The starting design was a nanobody that sat against a bacterial PTS EIIA type-2 domain-containing protein, using its CDR2 and CDR3 loops and part of its framework. All structures, and all gains or losses in binding, were computed rather than measured. Numbering ran sequentially along each chain, not by an antibody scheme.

Target: MQLSHYMTPESIVVPLKATTKLEVLEELVTELSKRTGIANPKSLLHAIEEREACSSTFLPMGVAVPHARVPEVSDITMIAGIAPEGIMDAGDPSSLTAHVFCLFFSSTEEKEFGKHLKLLARIAAVFSDPDFVAKISHMTKPDQIFSAIQKRERQIEKE

Starting design: QVQLQESGGGLVQPGGSLRLSCAASGSGYIMHVMGWYRQAPGKQRELVAAIFSPRFIEYADSVKGRFTISRDNAKNTVYLQMNSLKPEDTAVYYCTAISLSSDEEYWGQGTQVTVSS

Modelled complex:
Amino acid sequence: MQLSHYMTPESIVVPLKATTKLEVLEELVTELSKRTGIANPKSLLHAIEEREACSSTFLPMGVAVPHARVPEVSDITMIAGIAPEGIMDAGDPSSLTAHVFCLFFSSTEEKEFGKHLKLLARIAAVFSDPDFVAKISHMTKPDQIFSAIQKRERQIEKE
Amino acid sequence: QVQLQESGGGLVQPGGSLRLSCAASGSGYIMHVMGWYRQAPGKQRELVAAIFSPRFIEYADSVKGRFTISRDNAKNTVYLQMNSLKPEDTAVYYCTAISLSSDEEYWGQGTQVTVSS
């Protein structure tokens, strides 16, 4: 599995207009719904908020992975966002800040569970380097960001 | 070859507790994900819980607040503490592990959990 399989330059929002965690989730879910034609972005946003409330998906290296399993999708559906100034997880004791958001929905169908887990592990591996996260967060063009992610993913596979 | 061996299943009364264990052996690969699926008779297999790190854990909605997954990396062992068990939790519980190095998903043989009065 490769993370870049679920991305295109068109699925990268740079820069995010949002300044708070809730605003980021709303902005990305709205944009994802527009691009994929999935009706009822409110249901999708509710699912992400419920999952995030159970435990934060903010990671120490400056990436967050808001996600949920929903019946509205048949396969992994992803959108990414870049917040150059960072978004604080203000309600969480860790108070982590994220500059890169990988938001996705995956199917509730049993056959898709393995893909869901592999994707989470892959995102964590790709963005495990705080220098890489910092580099991405200063990029302004979707094509450049996508190419950097592909290159990072190839480097991990060689290791 | 990678082998996953489950233990800790059994018969328990509603409201009771069980602790499942699963040890991984036979691989030099790091297991990036360890977790549990379950399958009740006549139903599809479903995710129960998965652990990536102490701070990065997935739970099925039906078990949130009742089940706790944890991991001992030194022993290559994943645990599932199951509290407040209900008859609906009756199933065969399968241990699973994923290595990004092999891109393989490994499965145990399963352990029966029966919640019945």

The binder's Leu47, Ala50, Phe52 and Ile98 surrounded target Leu117, while its Glu58 and Asp103 formed salt bridges with target Arg51 and Lys118, respectively. Below, edited residues are always the binder's, and the residues they touch are the target's.

The first variant changed phenylalanine 56 to alanine and glutamate 58 to aspartate. Phe56 had rested on Thr57, His67 and Leu120, and Glu58 had bonded to Arg51 and His67. The substitutions were predicted to reduce affinity. Asp58 kept those bonds and reached His116, but Ala56 only grazed Leu59, and both positions left Leu120, suggesting a loss of packing.

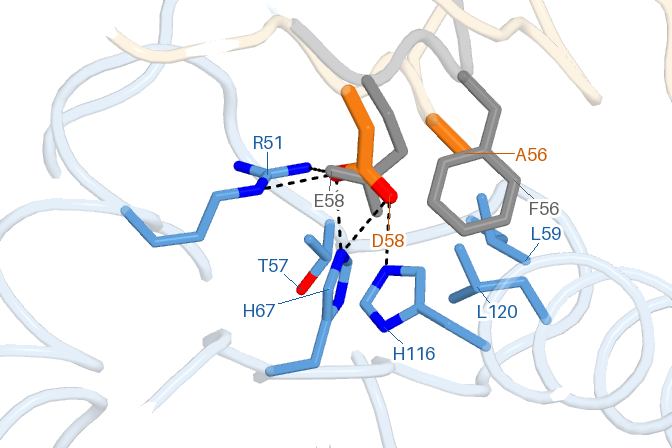
Phenylalanine 56 to alanine and glutamate 58 to aspartate, with old side chains gray, new ones orange, and target residues including Arg51, His67 and Leu120 blue. These views use one predicted model apiece and draw its polar contacts as dashes; only those that persist from model to model count as bonds in the text.

Phenylalanine 52 to lysine came with isoleucine 98 to valine. Phe52 had covered Leu117, Leu120 and Ala121, and Ile98 had touched Leu117 and Lys118. Modelled engagement faded sharply. No reliable binding arrangement emerged; burying a charge on a hydrophobic surface was a plausible cause, although neither edit was tested alone.

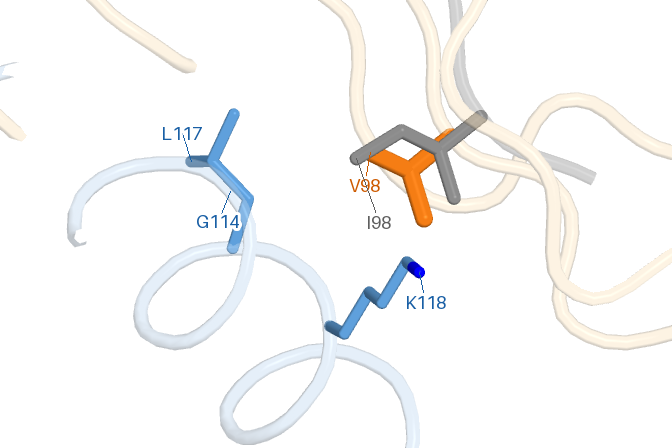
Isoleucine 98 to valine, beside target Leu117 and Lys118.

Phenylalanine 56 to alanine returned with tyrosine 59 to methionine, replacing the ring on His67 and another that brushed Arg69. Interaction was expected to be largely unaffected. Neither new residue made much contact, but a salt bridge from binder Arg55 to target Asp89 may have compensated.

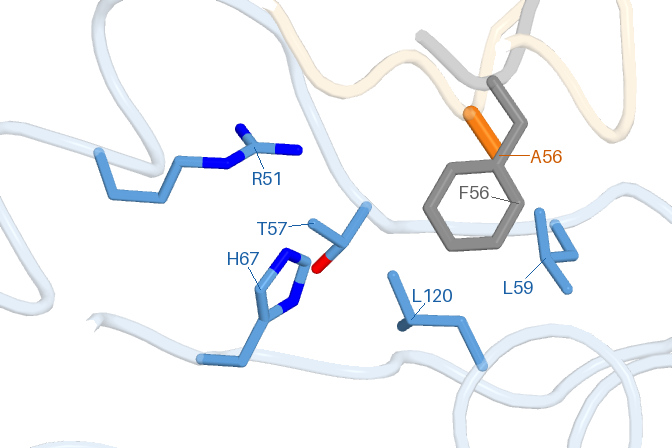
Phenylalanine 56 to alanine, near target Thr57, Leu59 and His67.

Glutamate 105 to glutamine altered a CDR3 residue that scarcely reached Gly114. The substitution enhanced predicted affinity, and this variant became the current lead. Gln105 only skimmed Gly114 and Leu117, so the contacts did not explain the gain.

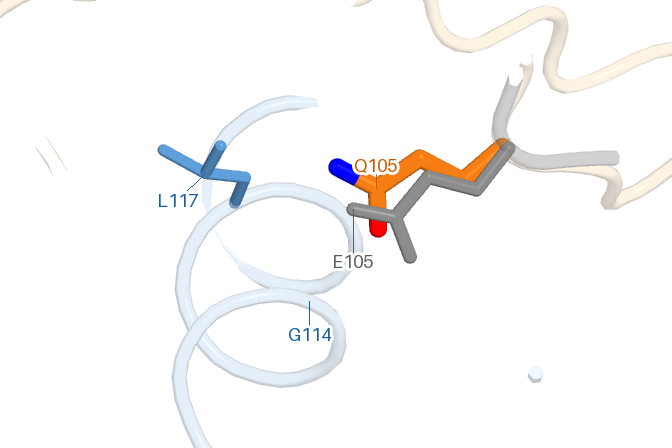
Glutamate 105 to glutamine, near target Gly114 and Leu117.

Leucine 100 to glycine accompanied aspartate 103 to threonine. Leu100 had lain against Ala121 and Arg122, while Asp103 had bonded to Met1 and Lys118. Computed engagement intensified, and both edits were kept. The Gly100 backbone hydrogen-bonded to Arg122, Thr103 retained the Met1 bond and leaned on Arg122, and binder His32 settled onto the target helix. Glycine may have let the loop approach more closely.

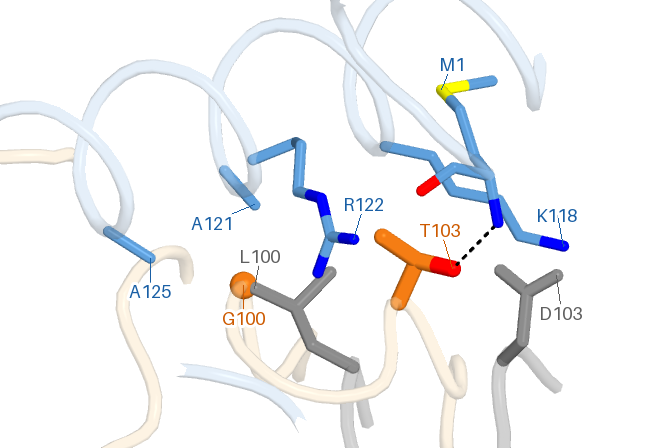
Leucine 100 to glycine and aspartate 103 to threonine, with target Met1, Lys118 and Arg122.

Histidine 32 to isoleucine, in CDR1, was paired with phenylalanine 56 to tryptophan. His32 had spanned Ala121, Ala124 and Ala125, and Phe56 had occupied the patch around His67. Interaction was predicted to be strongly disfavoured. Trp56 kept the same neighbours, but Ile32 reached only Ala121, and binder Ile57 and Glu58 lost hydrogen bonds to Ser55 and His116, respectively. Poorer helix coverage or crowding by tryptophan may have been responsible.

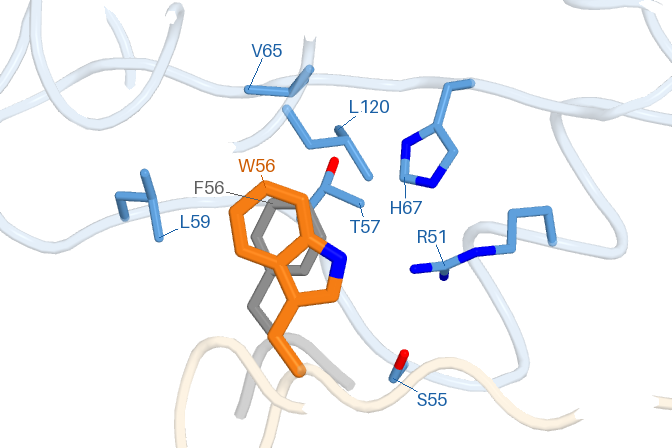
Phenylalanine 56 to tryptophan, among target Thr57, Leu59, Val65, His67 and Leu120.

Histidine 32 to tyrosine and glutamate 58 to aspartate replaced the ring over those alanines and the acid bonded to Arg51, His67 and His116. The pair reduced computed affinity. Tyr32 still covered the alanines, whereas Asp58 missed His116; either that loss or the larger ring could have mattered.

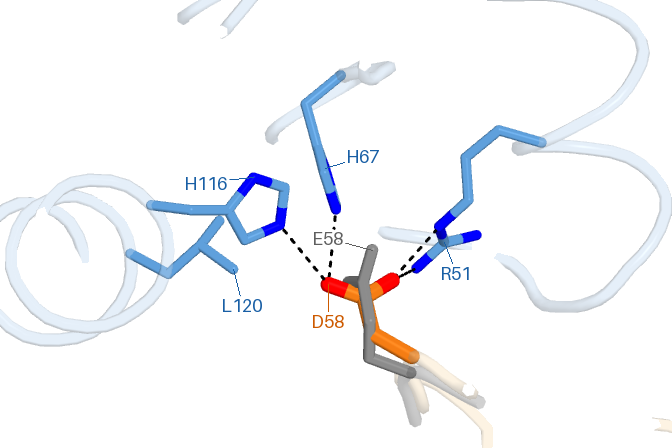
Glutamate 58 to aspartate, beside target Arg51, His67 and His116.

Serine 101 to aspartate came with glutamine 105 to proline. Ser101 had made a backbone hydrogen bond to Arg122, and Gln105 had rested on Lys118. Engagement was expected to fade markedly. Pro105 still touched Lys118, but the Arg122 bond disappeared and binder Thr103 left Met1 and Arg122, suggesting a displaced CDR3.

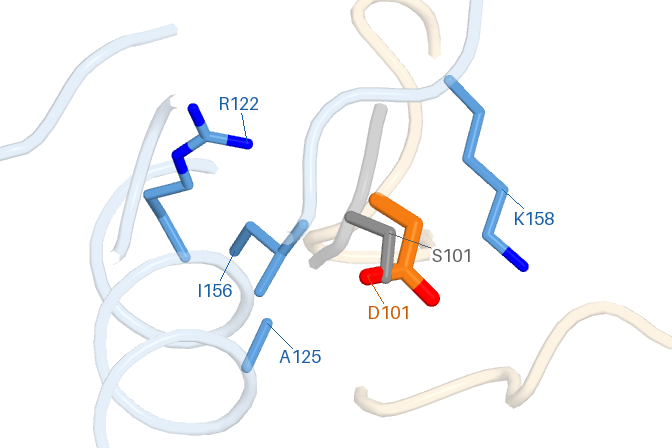
Serine 101 to aspartate, near target Arg122, Ala125 and Ile156.

Another variant combined phenylalanine 56 to alanine, glutamate 58 to aspartate and serine 101 to arginine. The old residues had engaged the His67 patch, the polar site around Arg51, and Arg122, respectively. Modelled interaction was favoured, and all three edits entered the current lead. Arg101 kept the Arg122 bond and hydrogen-bonded to the backbones of Ile156 and Glu159. Asp58 held its polar partners, and binder Phe52 spread onto Thr57 and His67. Because the CDR2 pair had fared poorly before, the gain probably depended on Arg101 or the remodelled CDR3.

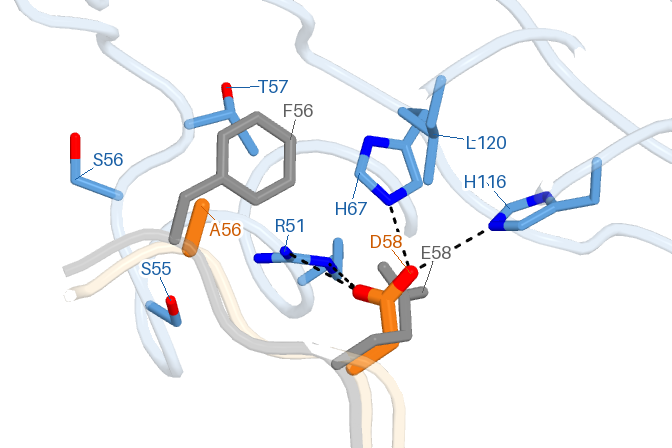
Phenylalanine 56 to alanine and glutamate 58 to aspartate, with target Arg51, Thr57, His67 and His116.

Isoleucine 57 to alanine accompanied arginine 101 to asparagine. Ile57 had bonded through its backbone to Arg51 and Ser55, while Arg101 had reached Arg122, Ile156 and Glu159. The substitutions enhanced predicted affinity and were carried forward. The smaller residues kept these partners except Glu159. No new contact explained the gain, though the longer side chains appeared dispensable.

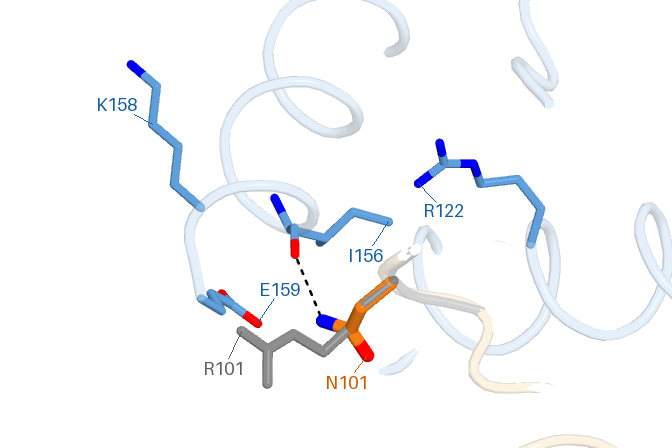
Arginine 101 to asparagine, near target Arg122, Ile156 and Glu159.

Aspartate 58 to asparagine neutralised the residue bonded to Arg51, His67 and His116. Computed engagement remained about steady, and the current lead kept aspartate. Asn58 hydrogen-bonded to Arg51 and His67, implying that a neutral polar group could stand in for the salt bridge.

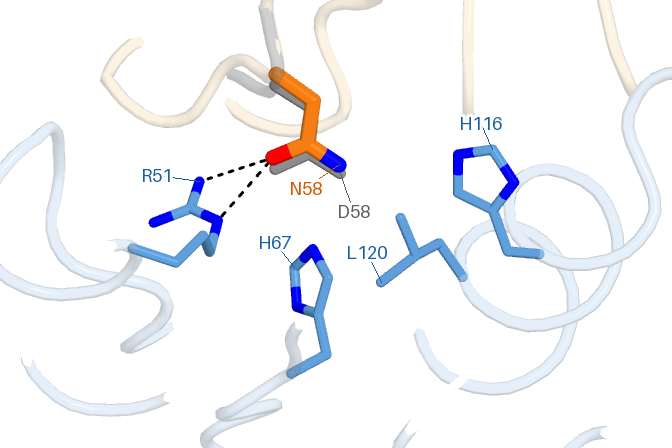
Aspartate 58 to asparagine, beside target Arg51, His67 and His116.

Aspartate 58 to arginine reversed the charge at that same site, while glutamine 105 to glutamate changed a residue now only grazing Lys118. Interaction was expected to be heavily disfavoured. Arg58 left the polar partners and lay near target Arg69, suggesting repulsion. Glu105 remained peripheral, but undid an earlier favourable edit.

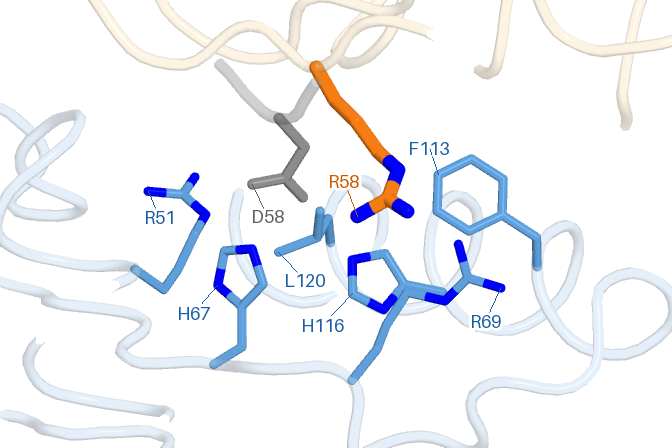
Aspartate 58 to arginine, with target Arg51, Arg69 and Phe113.

Alanine 57 to aspartate and glycine 100 to aspartate replaced residues with backbone bonds, the former to Arg51 and Ser55 and the latter to Arg122. Predicted affinity fell steeply. Asp57 still bonded to its partners, but Asp100 lost Arg122 and binder Asn101 lost Ile156, consistent with little room for a side chain at position 100.

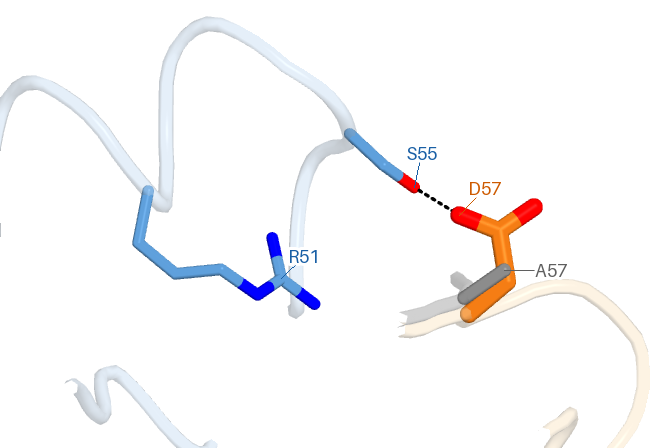
Alanine 57 to aspartate, beside target Arg51 and Ser55.

Glycine 100 to alanine came with threonine 103 to valine. Gly100 had bonded to Arg122, and Thr103 to the Met1 backbone. Modelled engagement faded greatly. Val103 preserved the packing, but both bonds vanished, as did that from binder Asn101 to Ile156. Valine lacks threonine's hydroxyl, and even a methyl at position 100 may have shifted the loop.

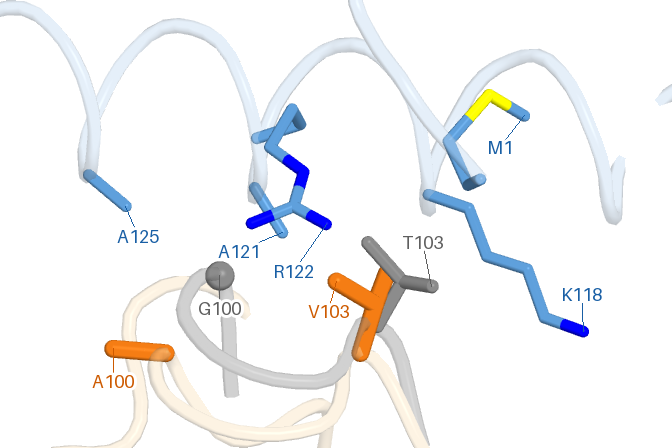
Glycine 100 to alanine and threonine 103 to valine, with target Met1, Arg122 and Ala125.

Alanine 50 to isoleucine, phenylalanine 52 to leucine and aspartate 58 to proline were made together. Ala50 had touched Leu117, Phe52 had covered Thr57, Leu59, His67 and Leu120, and Asp58 had held the Arg51 site. Computed interaction was disfavoured. Ile50 stayed on Leu117, but Leu52 kept only Leu59 and Leu120, Pro58 made no lasting contact, and binder Ala57 lost its backbone bonds. CDR2 had probably loosened.

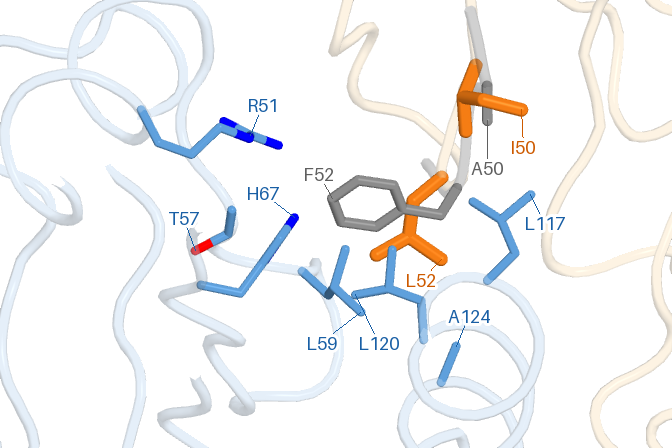
Alanine 50 to isoleucine and phenylalanine 52 to leucine, near target Leu59, His67, Leu117 and Leu120.

Glycine 100 to aspartate and threonine 103 to glycine revisited the residues bonded to Arg122 and Met1. The substitutions greatly reduced predicted affinity. Both new residues made only glancing contact, and binder His32 slipped off Ala121 and Ala125, again suggesting that CDR3 had lost its close fit.

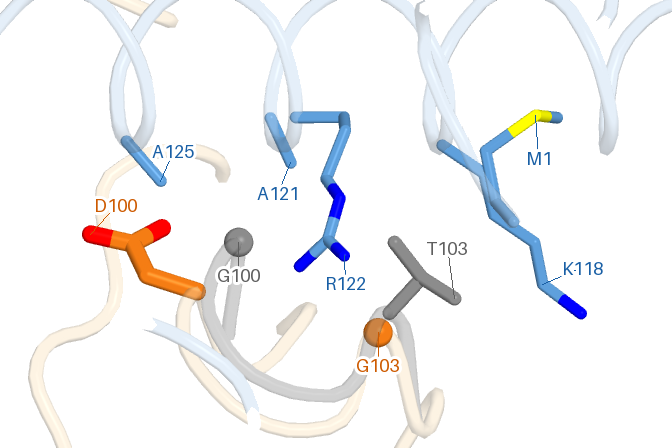
Glycine 100 to aspartate and threonine 103 to glycine, with target Met1, Lys118 and Arg122.

The best design overall carried Ala56, Ala57, Asp58, Gly100, Asn101, Thr103 and Gln105. It had a confidently modelled interface and was predicted to bind far better than the starting design.

Final design: QVQLQESGGGLVQPGGSLRLSCAASGSGYIMHVMGWYRQAPGKQRELVAAIFSPRAADYADSVKGRFTISRDNAKNTVYLQMNSLKPEDTAVYYCTAISGNSTEQYWGQGTQVTVSS

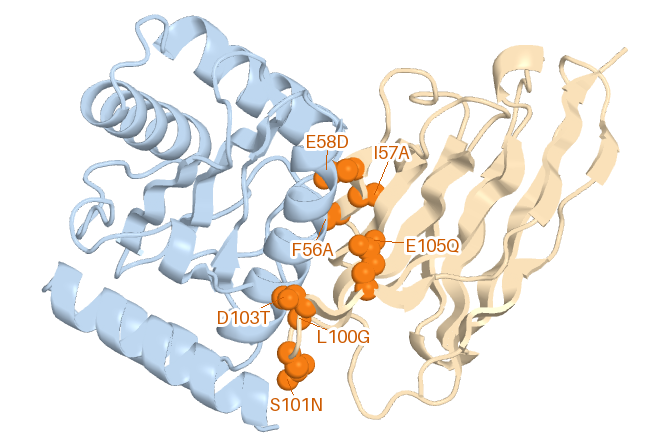
The whole final complex, with the target pale blue, the binder pale orange and side chains differing from the start as orange spheres.

The predictions favoured a binder that covered the target's hydrophobic surface from Phe113 to Ala125, here with His32, Val33, Tyr37, Leu47, Ala50, Ile98 and an aromatic Phe52. In CDR2, they favoured an acid or amide at position 58 facing target Arg51 and His67, with alanines sufficient at 56 and 57 in the final context. In CDR3, they favoured Gly100 and Asn101 for backbone bonds to target Arg122, the Thr103 hydroxyl for target Met1, and neutral glutamine at 105. They disfavoured variants with positive charge at 52 or 58, proline at 58 or 105, aspartate at 101, or replacements for His32 or Gly100, although each of those edits was tested only alongside others.